Scientist: What surface does this antibody Fv cover on its target, an ESX-1 secretion-associated protein?

Colleague: Two helical stretches, where a pair of lysines and a few small residues lie among acidic side chains. None of these binders has been made or assayed; structures and outcomes alike are predictions.

Scientist: Numbering runs sequentially along each chain, not by an antibody scheme.

The target is: MTFGGFDVDTAVLRRQGQNFTDLGGDFAKASKQLESALEGLGEPWSDADFGDVFGEIYTPIRDGILASMDSLAERLQQIGHTLQDNARTYDASDTSNSGLLSGIAGQL

The starting design is: VH: QVQLVQSGAEVKKPGASVKVSCKAFGYNFTRYMMHWVRQAPGQGLEWVGWIFLKVAVINYAQKFQGRVTMTRDTSISTAYMELSRLRSDDTAVYYCARESPSGDFMDIWGQGTMVTVSS VL: DIQMTQSPSSVSASVGDRVTIACRASESIINALNWYQQRPGKAPQLLIYAASTLQSGVPSRFSGSGSGTDFTLTINSLQPEDFATYYCQQDFRTKGTFGGGTKLEIK

Modelled complex:
Amino acid sequence: MTFGGFDVDTAVLRRQGQNFTDLGGDFAKASKQLESALEGLGEPWSDADFGDVFGEIYTPIRDGILASMDSLAERLQQIGHTLQDNARTYDASDTSNSGLLSGIAGQL
Amino acid sequence: QVQLVQSGAEVKKPGASVKVSCKAFGYNFTRYMMHWVRQAPGQGLEWVGWIFLKVAVINYAQKFQGRVTMTRDTSISTAYMELSRLRSDDTAVYYCARESPSGDFMDIWGQGTMVTVSS
Amino acid sequence: DIQMTQSPSSVSASVGDRVTIACRASESIINALNWYQQRPGKAPQLLIYAASTLQSGVPSRFSGSGSGTDFTLTINSLQPEDFATYYCQQDFRTKGTFGGGTKLEIK
Repeated sequence: MTFGGFDVDTAVLRRQGQNFTDLGGDFAKASKQLESALEGLGEPWSDADFGDVFGEIYTPIRDGILASMDSLAERLQQIGHTLQDNARTYDASDTSNSGLLSGIAGQL
Repeated sequence: QVQLVQSGAEVKKPGASVKVSCKAFGYNFTRYMMHWVRQAPGQGLEWVGWIFLKVAVINYAQKFQGRVTMTRDTSISTAYMELSRLRSDDTAVYYCARESPSGDFMDIWGQGTMVTVSS
Repeated sequence: DIQMTQSPSSVSASVGDRVTIACRASESIINALNWYQQRPGKAPQLLIYAASTLQSGVPSRFSGSGSGTDFTLTINSLQPEDFATYYCQQDFRTKGTFGGGTKLEIK
């Protein structure tokens, strides 16, 4: 099936879809491991003279990094699922068209 | 203290679906991956997939792709695995297992949920 | 997916014996290999991770070795509670897989 003037290769879509899904999984595991490591270190600045200032600067940066990794993991997986869904839609259309033509030929 | 408690045994007919729950106690639920692993009677362990509970990023074993759905409800610290279009060879004990905070290995396991698929 | 092959599928041994169990990966997993023990009617329990690191609370008679594709679990001086089924599992890819298991039975 041609879309927008070029062919769709569903095998490539499925392979790239799986690659994006796996990459999303890698980022999710990295985010989990980073958060766990940072919590294990605690807040070493809490007893220091300027601990409040460090905490106010550090905490938004930490949270922003973790949120960015989580968001990227979700988006990569969404891309992967979309590519796989597009491949299934293309195959269903191709199979339906082929079945229709075969059915018409056999009936007539 | 730290434990996973799964829902009770289920008997299903072929073609039906089953949804198994796994409730977490004693730790920060969303910081972890949750694995699902099954074991048919007299057989070995078979990995089904995992879910990152914070943002529902998921990885399924290829064998189950298209039939399994993993979800969670973070408000009650509960993970779910739903398996559809059941066949007799889906008869197994289904375990949830928490991924260790220090690695990709499963350090805490639920007690298992027996799912029997019979006509 | 990475395939894991365990051998032997079963072994009979006596209390006090030394037993070794092998696990082979279909491709290199470096040291990303874990061992689990499953007693009859119970959930699996982690014994060893990263090929050779004992999980907290695991007796020192258990040891793991190997890297790449070939790995071994060794149990020195078997105890009555060690008669169980043992599984290897790779965590090198995000899609972990298990070996077929090795049942350790009392002779």

The first trial makes heavy-chain R31→Y and M33→N in CDR-H1. The arginine touches target E35 and pairs with E39; the methionine lies against target A28, K29 and K32. Where does the variant land relative to the start?

Colleague: Below it in predicted binding, with no reliable pose. Losing a charge pair and nonpolar packing could both hurt.

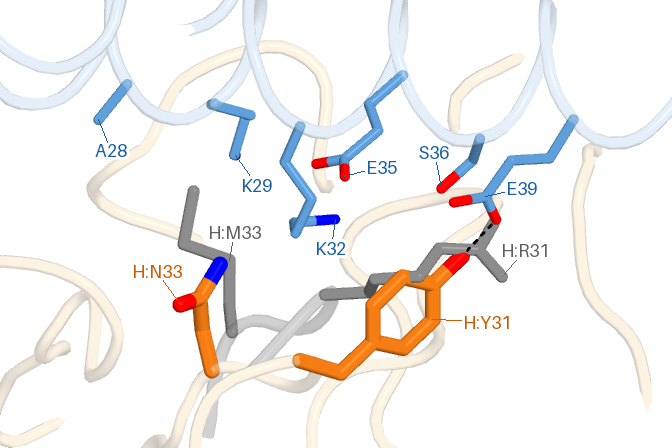
Heavy-chain R31→Y and M33→N, old side chains gray and new ones orange, with target K29, K32, E35 and E39 in blue. Dashes in these pictures mark polar contacts in a single prediction; the description keeps to bonds found in a majority of the models.

Scientist: Heavy-chain V55 in CDR-H2 rests on target D70 and E74, and heavy-chain G103 in CDR-H3 makes a backbone hydrogen bond to target K32. True or false: V55→I with G103→H strengthens binding.

Colleague: True, predicted binding improves, and this becomes the working design. Both positions keep their contacts, while light-chain T94 loses its contact with target K29. Isoleucine may fill the space better, but the contacts don't explain the gain.

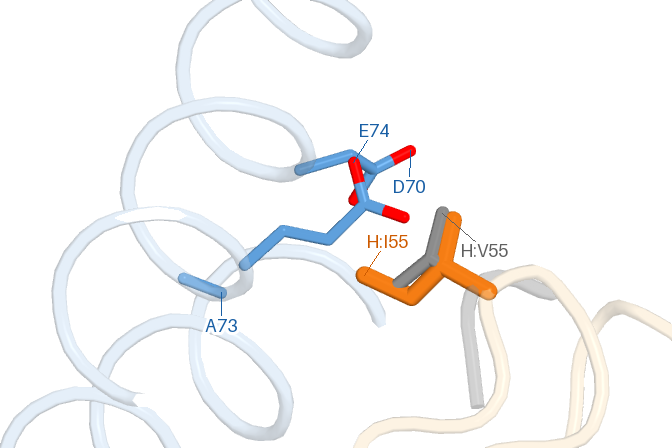
Heavy-chain V55→I beside target D70, A73 and E74.

Scientist: Take heavy-chain N28→T, F52→Y and I55→T with light-chain T94→L. The asparagine has no steady contact; on the target, the phenylalanine meets A28 and K32, the isoleucine D70 and E74, and the threonine G25 and D26. Would the binder hold more firmly?

Colleague: No, far less firmly, by prediction. No dependable pose emerges, so the four effects can't be untangled.

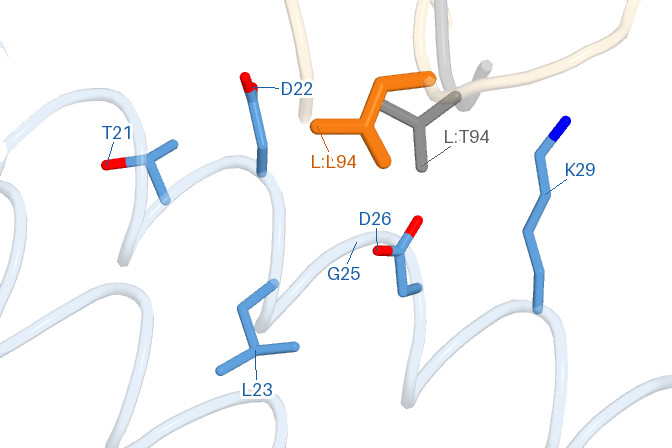
Light-chain T94→L, laid onto the earlier design's pose, near target D22, G25, D26 and K29.

Scientist: Heavy-chain E99 in CDR-H3 forms salt bridges with target K29 and K32, the lysines that heavy-chain M33 lies against. Will M33→Y with E99→Y let the binder engage more strongly?

Colleague: No, much less strongly in the model, and the placement is uncertain. Two bulky rings probably crowd the lysines while removing their charge partner.

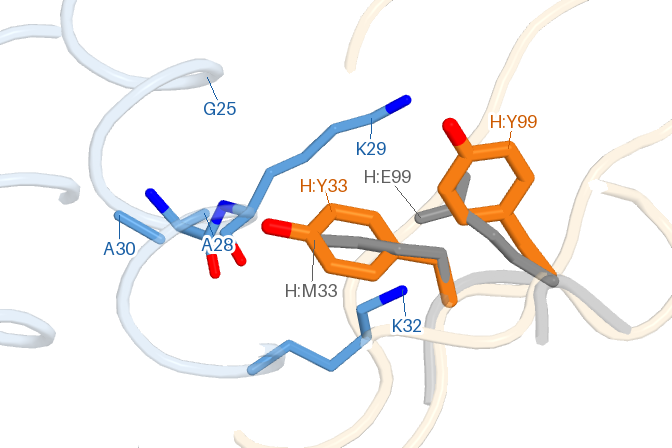
Heavy-chain M33→Y and E99→Y, laid onto the earlier design's pose, by target A28, K29 and K32.

Scientist: Heavy-chain Y32 grazes target K32, and heavy-chain P101 grazes target K32, Q33 and S36. Would heavy-chain Y32→K with P101→V make binding worse or better?

Colleague: Worse, as computed. The valine makes a backbone hydrogen bond to target S36, but the new lysine finds no steady partner. Positive charge near target K32 may be unwelcome, or the loop may miss proline's rigidity.

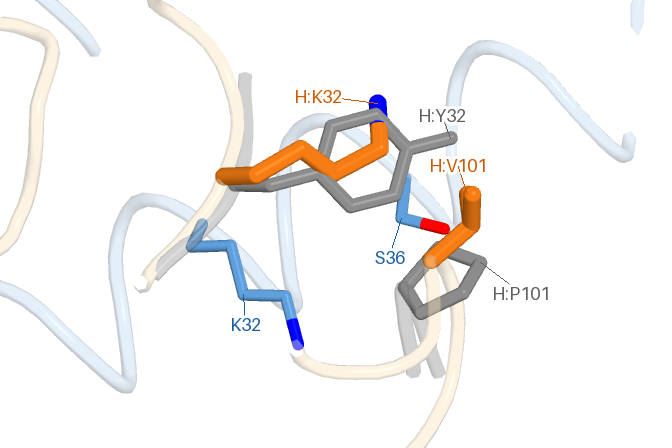
Heavy-chain P101→V and Y32→K with target K32 and S36.

Scientist: Heavy-chain K54 forms salt bridges with target E35 and D70, while heavy-chain S102 brushes target Q33 and S36. Does K54→N with S102→T retain, exceed or fall short of the working design's binding?

Colleague: It is predicted to fall short. Threonine brushes the same residues, and asparagine offers only a hydrogen bond to target D70. The likely cost is losing a charge that links both helical stretches.

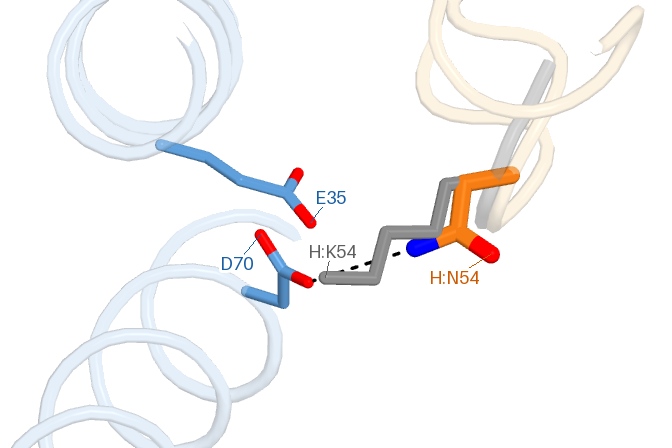
Heavy-chain K54→N with target E35 and D70.

Scientist: Heavy-chain F52→Y and I55→T and light-chain T94→L return, now with heavy-chain D104→N. That aspartate pairs with target K29 and K32 and hydrogen-bonds to Q33. Where does this variant land?

Colleague: Far below the working design in predicted binding, without a settled pose. Neutralizing the aspartate plausibly hurts, but the other three edits also fare badly in a set that leaves it intact.

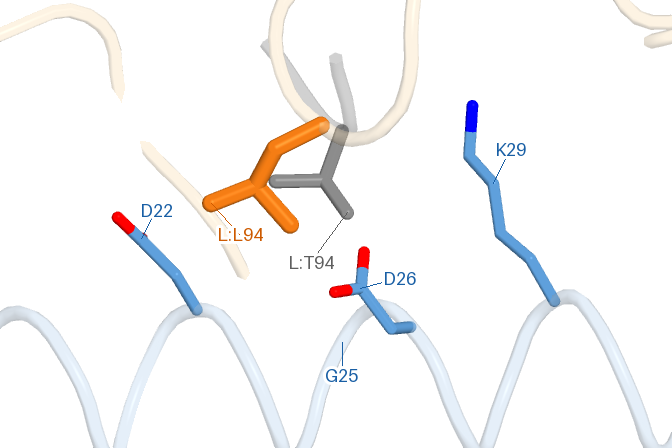
Light-chain T94→L, laid onto the earlier design's pose, with target D22, G25, D26 and K29.

Scientist: True or false: binding strengthens with heavy-chain I55→D, which replaces the packing on target D70 and E74, plus heavy-chain S102→E, beside target Q33 and S36.

Colleague: False; predicted binding gets much weaker. The new contacts can't be read reliably, but an aspartate facing two target acids would probably be repelled.

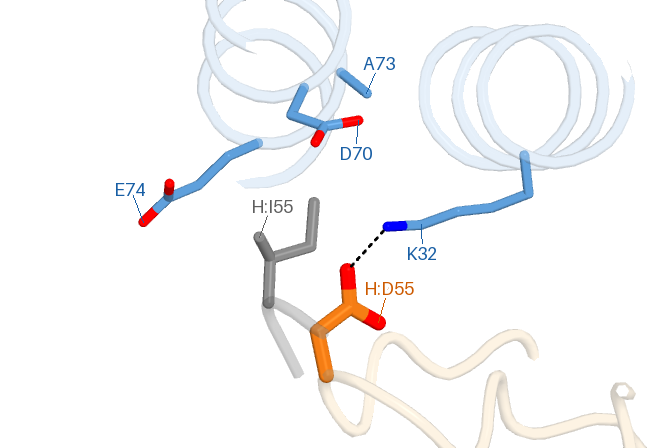
Heavy-chain I55→D near target D70, A73 and E74.

Scientist: Suppose that isoleucine stays nonpolar, with heavy-chain I55→L, while heavy-chain E99→Y replaces a partner of target K29 and K32. Would the hold be firmer?

Colleague: No, the modelled hold is far weaker, with no trustworthy pose. Both trials with this tyrosine go badly, which points toward the lost glutamate, though neither isolates it.

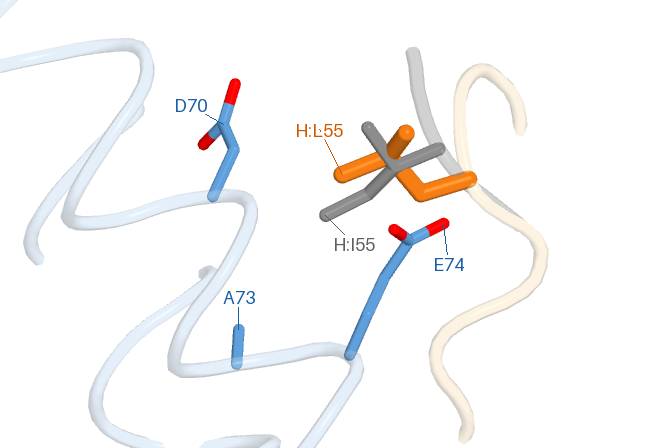
Heavy-chain I55→L near target D70, A73 and E74.

Scientist: Heavy-chain F105 has no lasting target contact, and light-chain T94 in CDR-L3 sits on target G25 and D26. Will F105→P with T94→I give stronger engagement?

Colleague: No, much weaker engagement is predicted, and the pose is unresolved. Proline might distort CDR-H3 next to heavy-chain D104, although the isoleucine could contribute too.

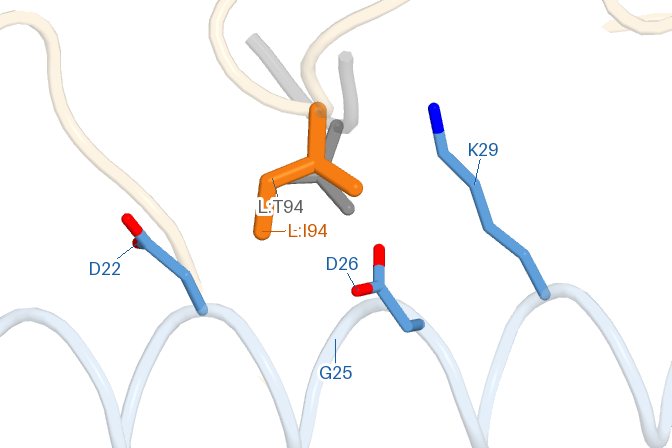
Light-chain T94→I with target D22, G25, D26 and K29.

Scientist: Heavy-chain R31→T replaces the arginine at target E35 and E39, and heavy-chain E99→D shortens the acid at target K29 and K32. Worse or better?

Colleague: Worse, in the prediction. Threonine only skims target K32, and aspartate pairs with that lysine alone. Target K29 loses contact with heavy-chain W50 but gains a backbone hydrogen bond with light-chain D91. Reach seems to matter as well as charge.

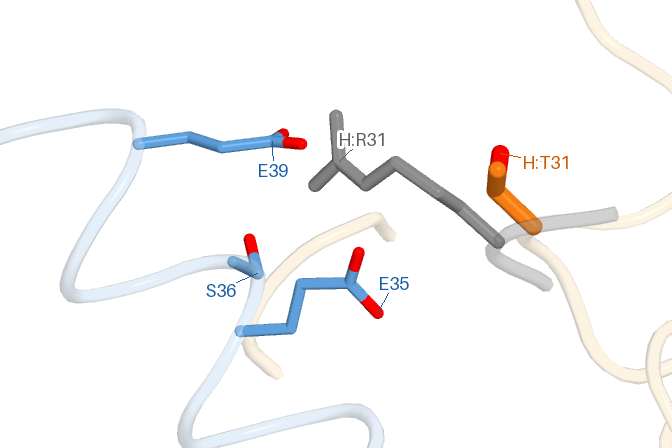
Heavy-chain R31→T with target E35, S36 and E39.

Scientist: Next are heavy-chain R31→Y and M33→L with light-chain R93→E and T94→H. The old heavy-chain pair covers target A28, K29, K32, E35 and E39; light-chain R93 has no steady partner, and T94 meets target G25 and D26. Does binding match, exceed or trail the working design's?

Colleague: It is computed to trail. Histidine hydrogen-bonds to target D26 and touches K29, but tyrosine makes only glancing contacts, leucine misses target A28, and glutamate stays unengaged. Heavy-chain H103 also loses its bond to target K32. The missing salt bridge to target E39 is one plausible cause.

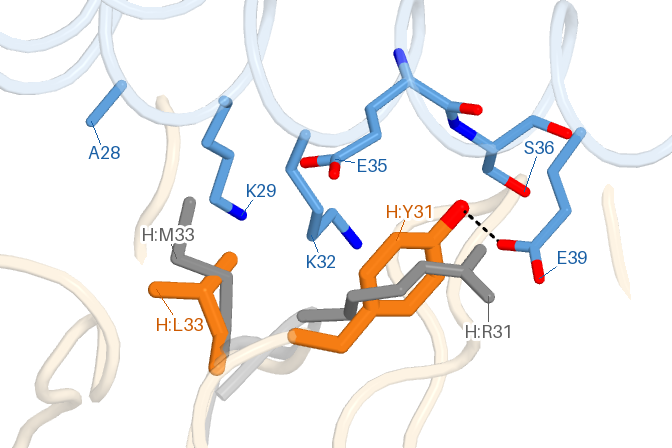
Heavy-chain R31→Y and M33→L with target A28, K29, K32, E35 and E39.

Scientist: Heavy-chain F52→M removes the ring on target A28 and K32, and heavy-chain E99→Q neutralizes the acid at target K29 and K32. Where does that land?

Colleague: Far below the working design, with no clear pose predicted. Glutamine has glutamate's length without its charge, so lost attraction is a reasonable suspect, alongside the lost ring.

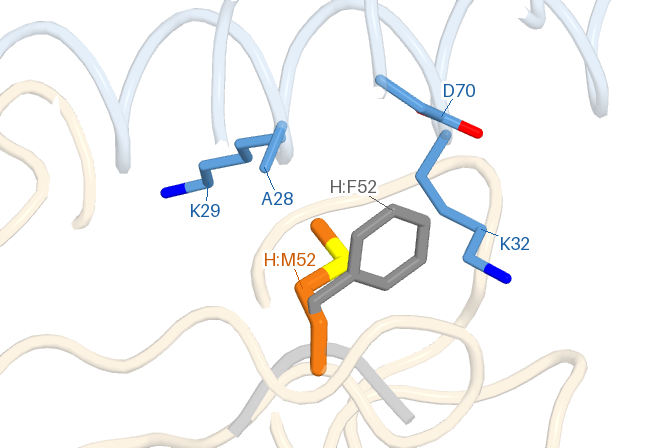
Heavy-chain F52→M among target A28, K29, K32 and D70.

Scientist: Light-chain T94 lies on target G25 and D26, and light-chain K95 hardly reaches target Q18 and D22. True or false: T94→V with K95→R strengthens binding.

Colleague: True, modelled binding improves, and both edits join the working design. Valine touches target D22, G25, D26 and K29, while arginine rests on target Q18 and forms a salt bridge with D22. Heavy-chain N59 gains a hydrogen bond to that aspartate too. Valine's compact shape and arginine's longer reach may together secure this edge.

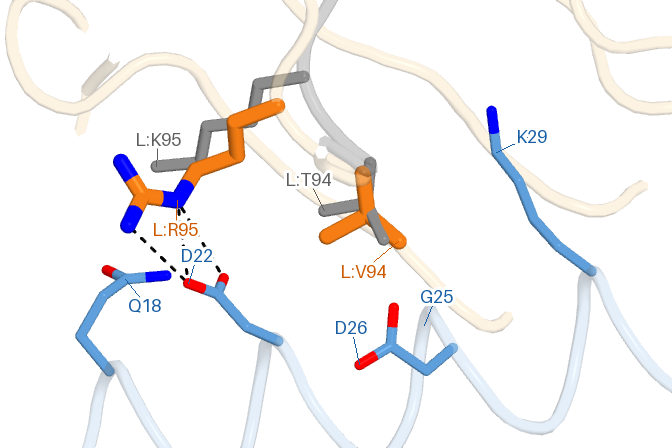
Light-chain T94→V and K95→R with target Q18, D22, G25, D26 and K29.

Scientist: Now take heavy-chain M33→I, F52→Y, P101→A and M106→L. On the target, the methionine at 33 meets A28, K29 and K32, the phenylalanine now just A28, and the proline skims K32, Q33 and S36. The other methionine has no steady contact. Would the binder hold more firmly?

Colleague: Yes, more firmly by prediction, so all four carry forward. Isoleucine meets target K29 and K32, tyrosine meets target A28 and K32, and alanine and leucine add no contacts. Light-chain R93 now pairs with target D26, and heavy-chain H103 gains a backbone hydrogen bond to target Q33, though heavy-chain D104 loses its bridge to target K32 and its packing on K29. The loops may settle better as a group. Tyrosine at heavy-chain 52 is evidently tolerable here, despite appearing in two losing sets.

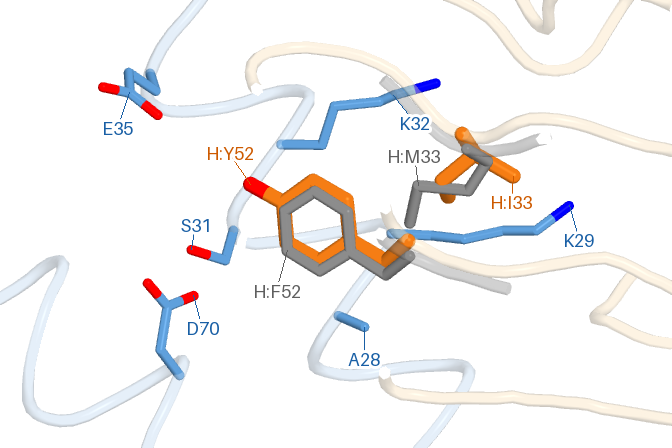
Heavy-chain F52→Y and M33→I with target A28, K29 and K32.

Scientist: Heavy-chain K54→H replaces the bridge between target E35 and D70, and heavy-chain A101→Q lengthens a residue skimming target K32, Q33 and S36. Will the binder engage more strongly?

Colleague: No, less strongly, as modelled. Glutamine settles against target K32 and S36, and heavy-chain D104 regains its bridge, but histidine scarcely reaches target D70, and the new bonds to target D26 and Q33 disappear. A mostly neutral histidine probably can't stand in for lysine.

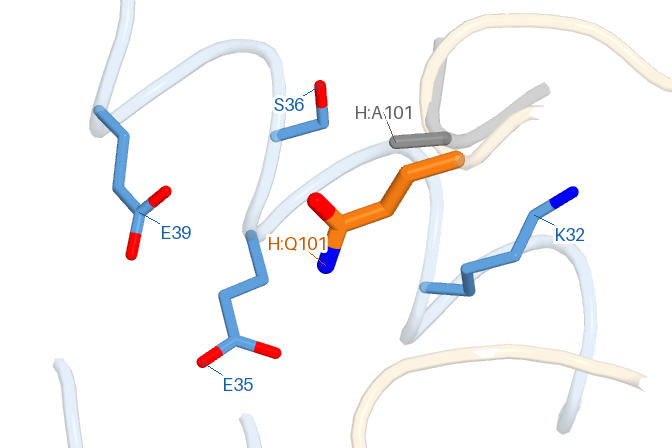
Heavy-chain A101→Q near target K32 and S36.

Scientist: Heavy-chain R31 now pairs with both target E35 and E39, and heavy-chain V57 nestles among target A28, A73, E74 and Q77. Would R31→K with V57→T be worse or better?

Colleague: Worse for predicted binding. Lysine keeps only target E39, and threonine only target E74. Light-chain V94 picks up target K29, but polar bonds to target D22, K29 and Q33 are lost elsewhere. Arginine's broad tip may span two acids better, and a hydroxyl may suit the alanine patch poorly.

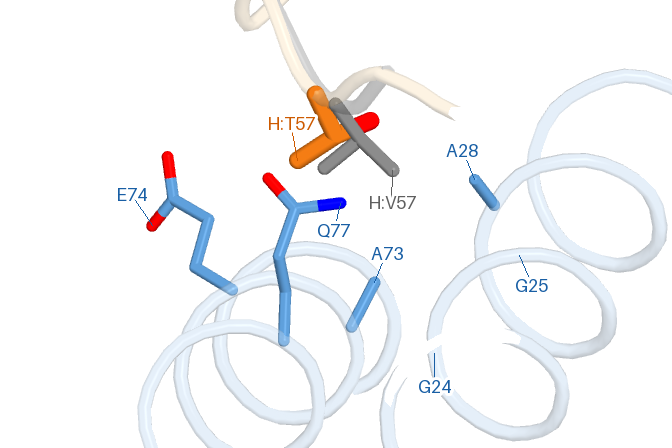
Heavy-chain V57→T among target A28, A73, E74 and Q77.

Scientist: Consider heavy-chain I55→T and A101→L with light-chain R93→S and V94→I. On the target, the isoleucine covers D70 and E74, the alanine skims K32, Q33 and S36, the arginine pairs with D26, and the valine covers D22, G25 and D26. Is binding retained, exceeded or diminished?

Colleague: Greatly diminished, the model predicts. Threonine keeps the old contacts, leucine reaches target K32, and the new isoleucine adds target K29. But serine drops the salt bridge, and light-chain R95 stops packing against target D22. Extra packing apparently doesn't make up for those losses.

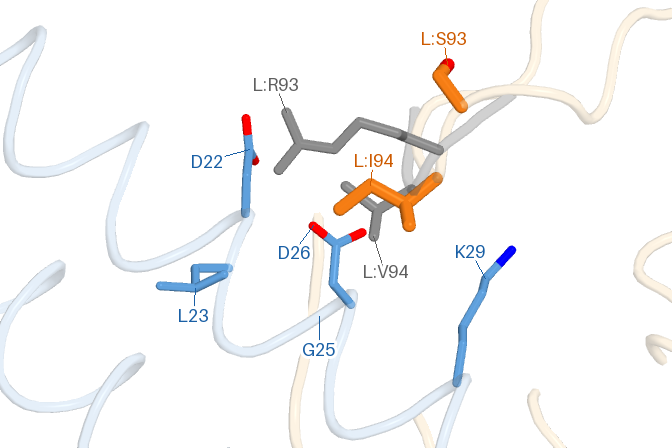
Light-chain V94→I and R93→S with target D22, G25, D26 and K29.

Scientist: Which design is best overall?

Colleague: The one carrying heavy-chain M33→I, F52→Y, V55→I, P101→A, G103→H and M106→L, with light-chain T94→V and K95→R. Its predicted binding is far better than the start's, with moderate confidence in the modelled interface.

Its sequence is: VH: QVQLVQSGAEVKKPGASVKVSCKAFGYNFTRYIMHWVRQAPGQGLEWVGWIYLKIAVINYAQKFQGRVTMTRDTSISTAYMELSRLRSDDTAVYYCARESASHDFLDIWGQGTMVTVSS VL: DIQMTQSPSSVSASVGDRVTIACRASESIINALNWYQQRPGKAPQLLIYAASTLQSGVPSRFSGSGSGTDFTLTINSLQPEDFATYYCQQDFRVRGTFGGGTKLEIK

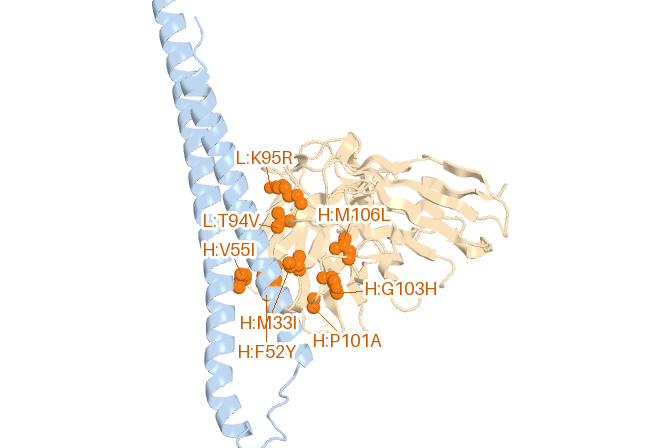
The whole final complex, with the target pale blue, the binder pale orange and side chains that differ from the start as orange spheres.

Scientist: So what does this target want from a binder?

Colleague: The predictions favor matched charges with enough reach. Heavy-chain E99 pairs with target K29 and K32, supported by heavy-chain D104. Around them, heavy-chain R31 takes target E35 and E39, heavy-chain K54 takes target E35 and D70, and light-chain R93 and R95 take target D26 and D22 respectively.

Between those charges, they favor aromatic rings at heavy-chain 50 and 52, over target G25, A28 and the lysines, and compact nonpolar side chains at heavy-chain 33, 55 and 57 and light-chain 94. They disfavor neutralizing or shortening the charged partners, putting an acid or hydroxyl at heavy-chain 55, and going larger than valine at light-chain 94. Since every trial combines edits, each preference for a single position remains an inference.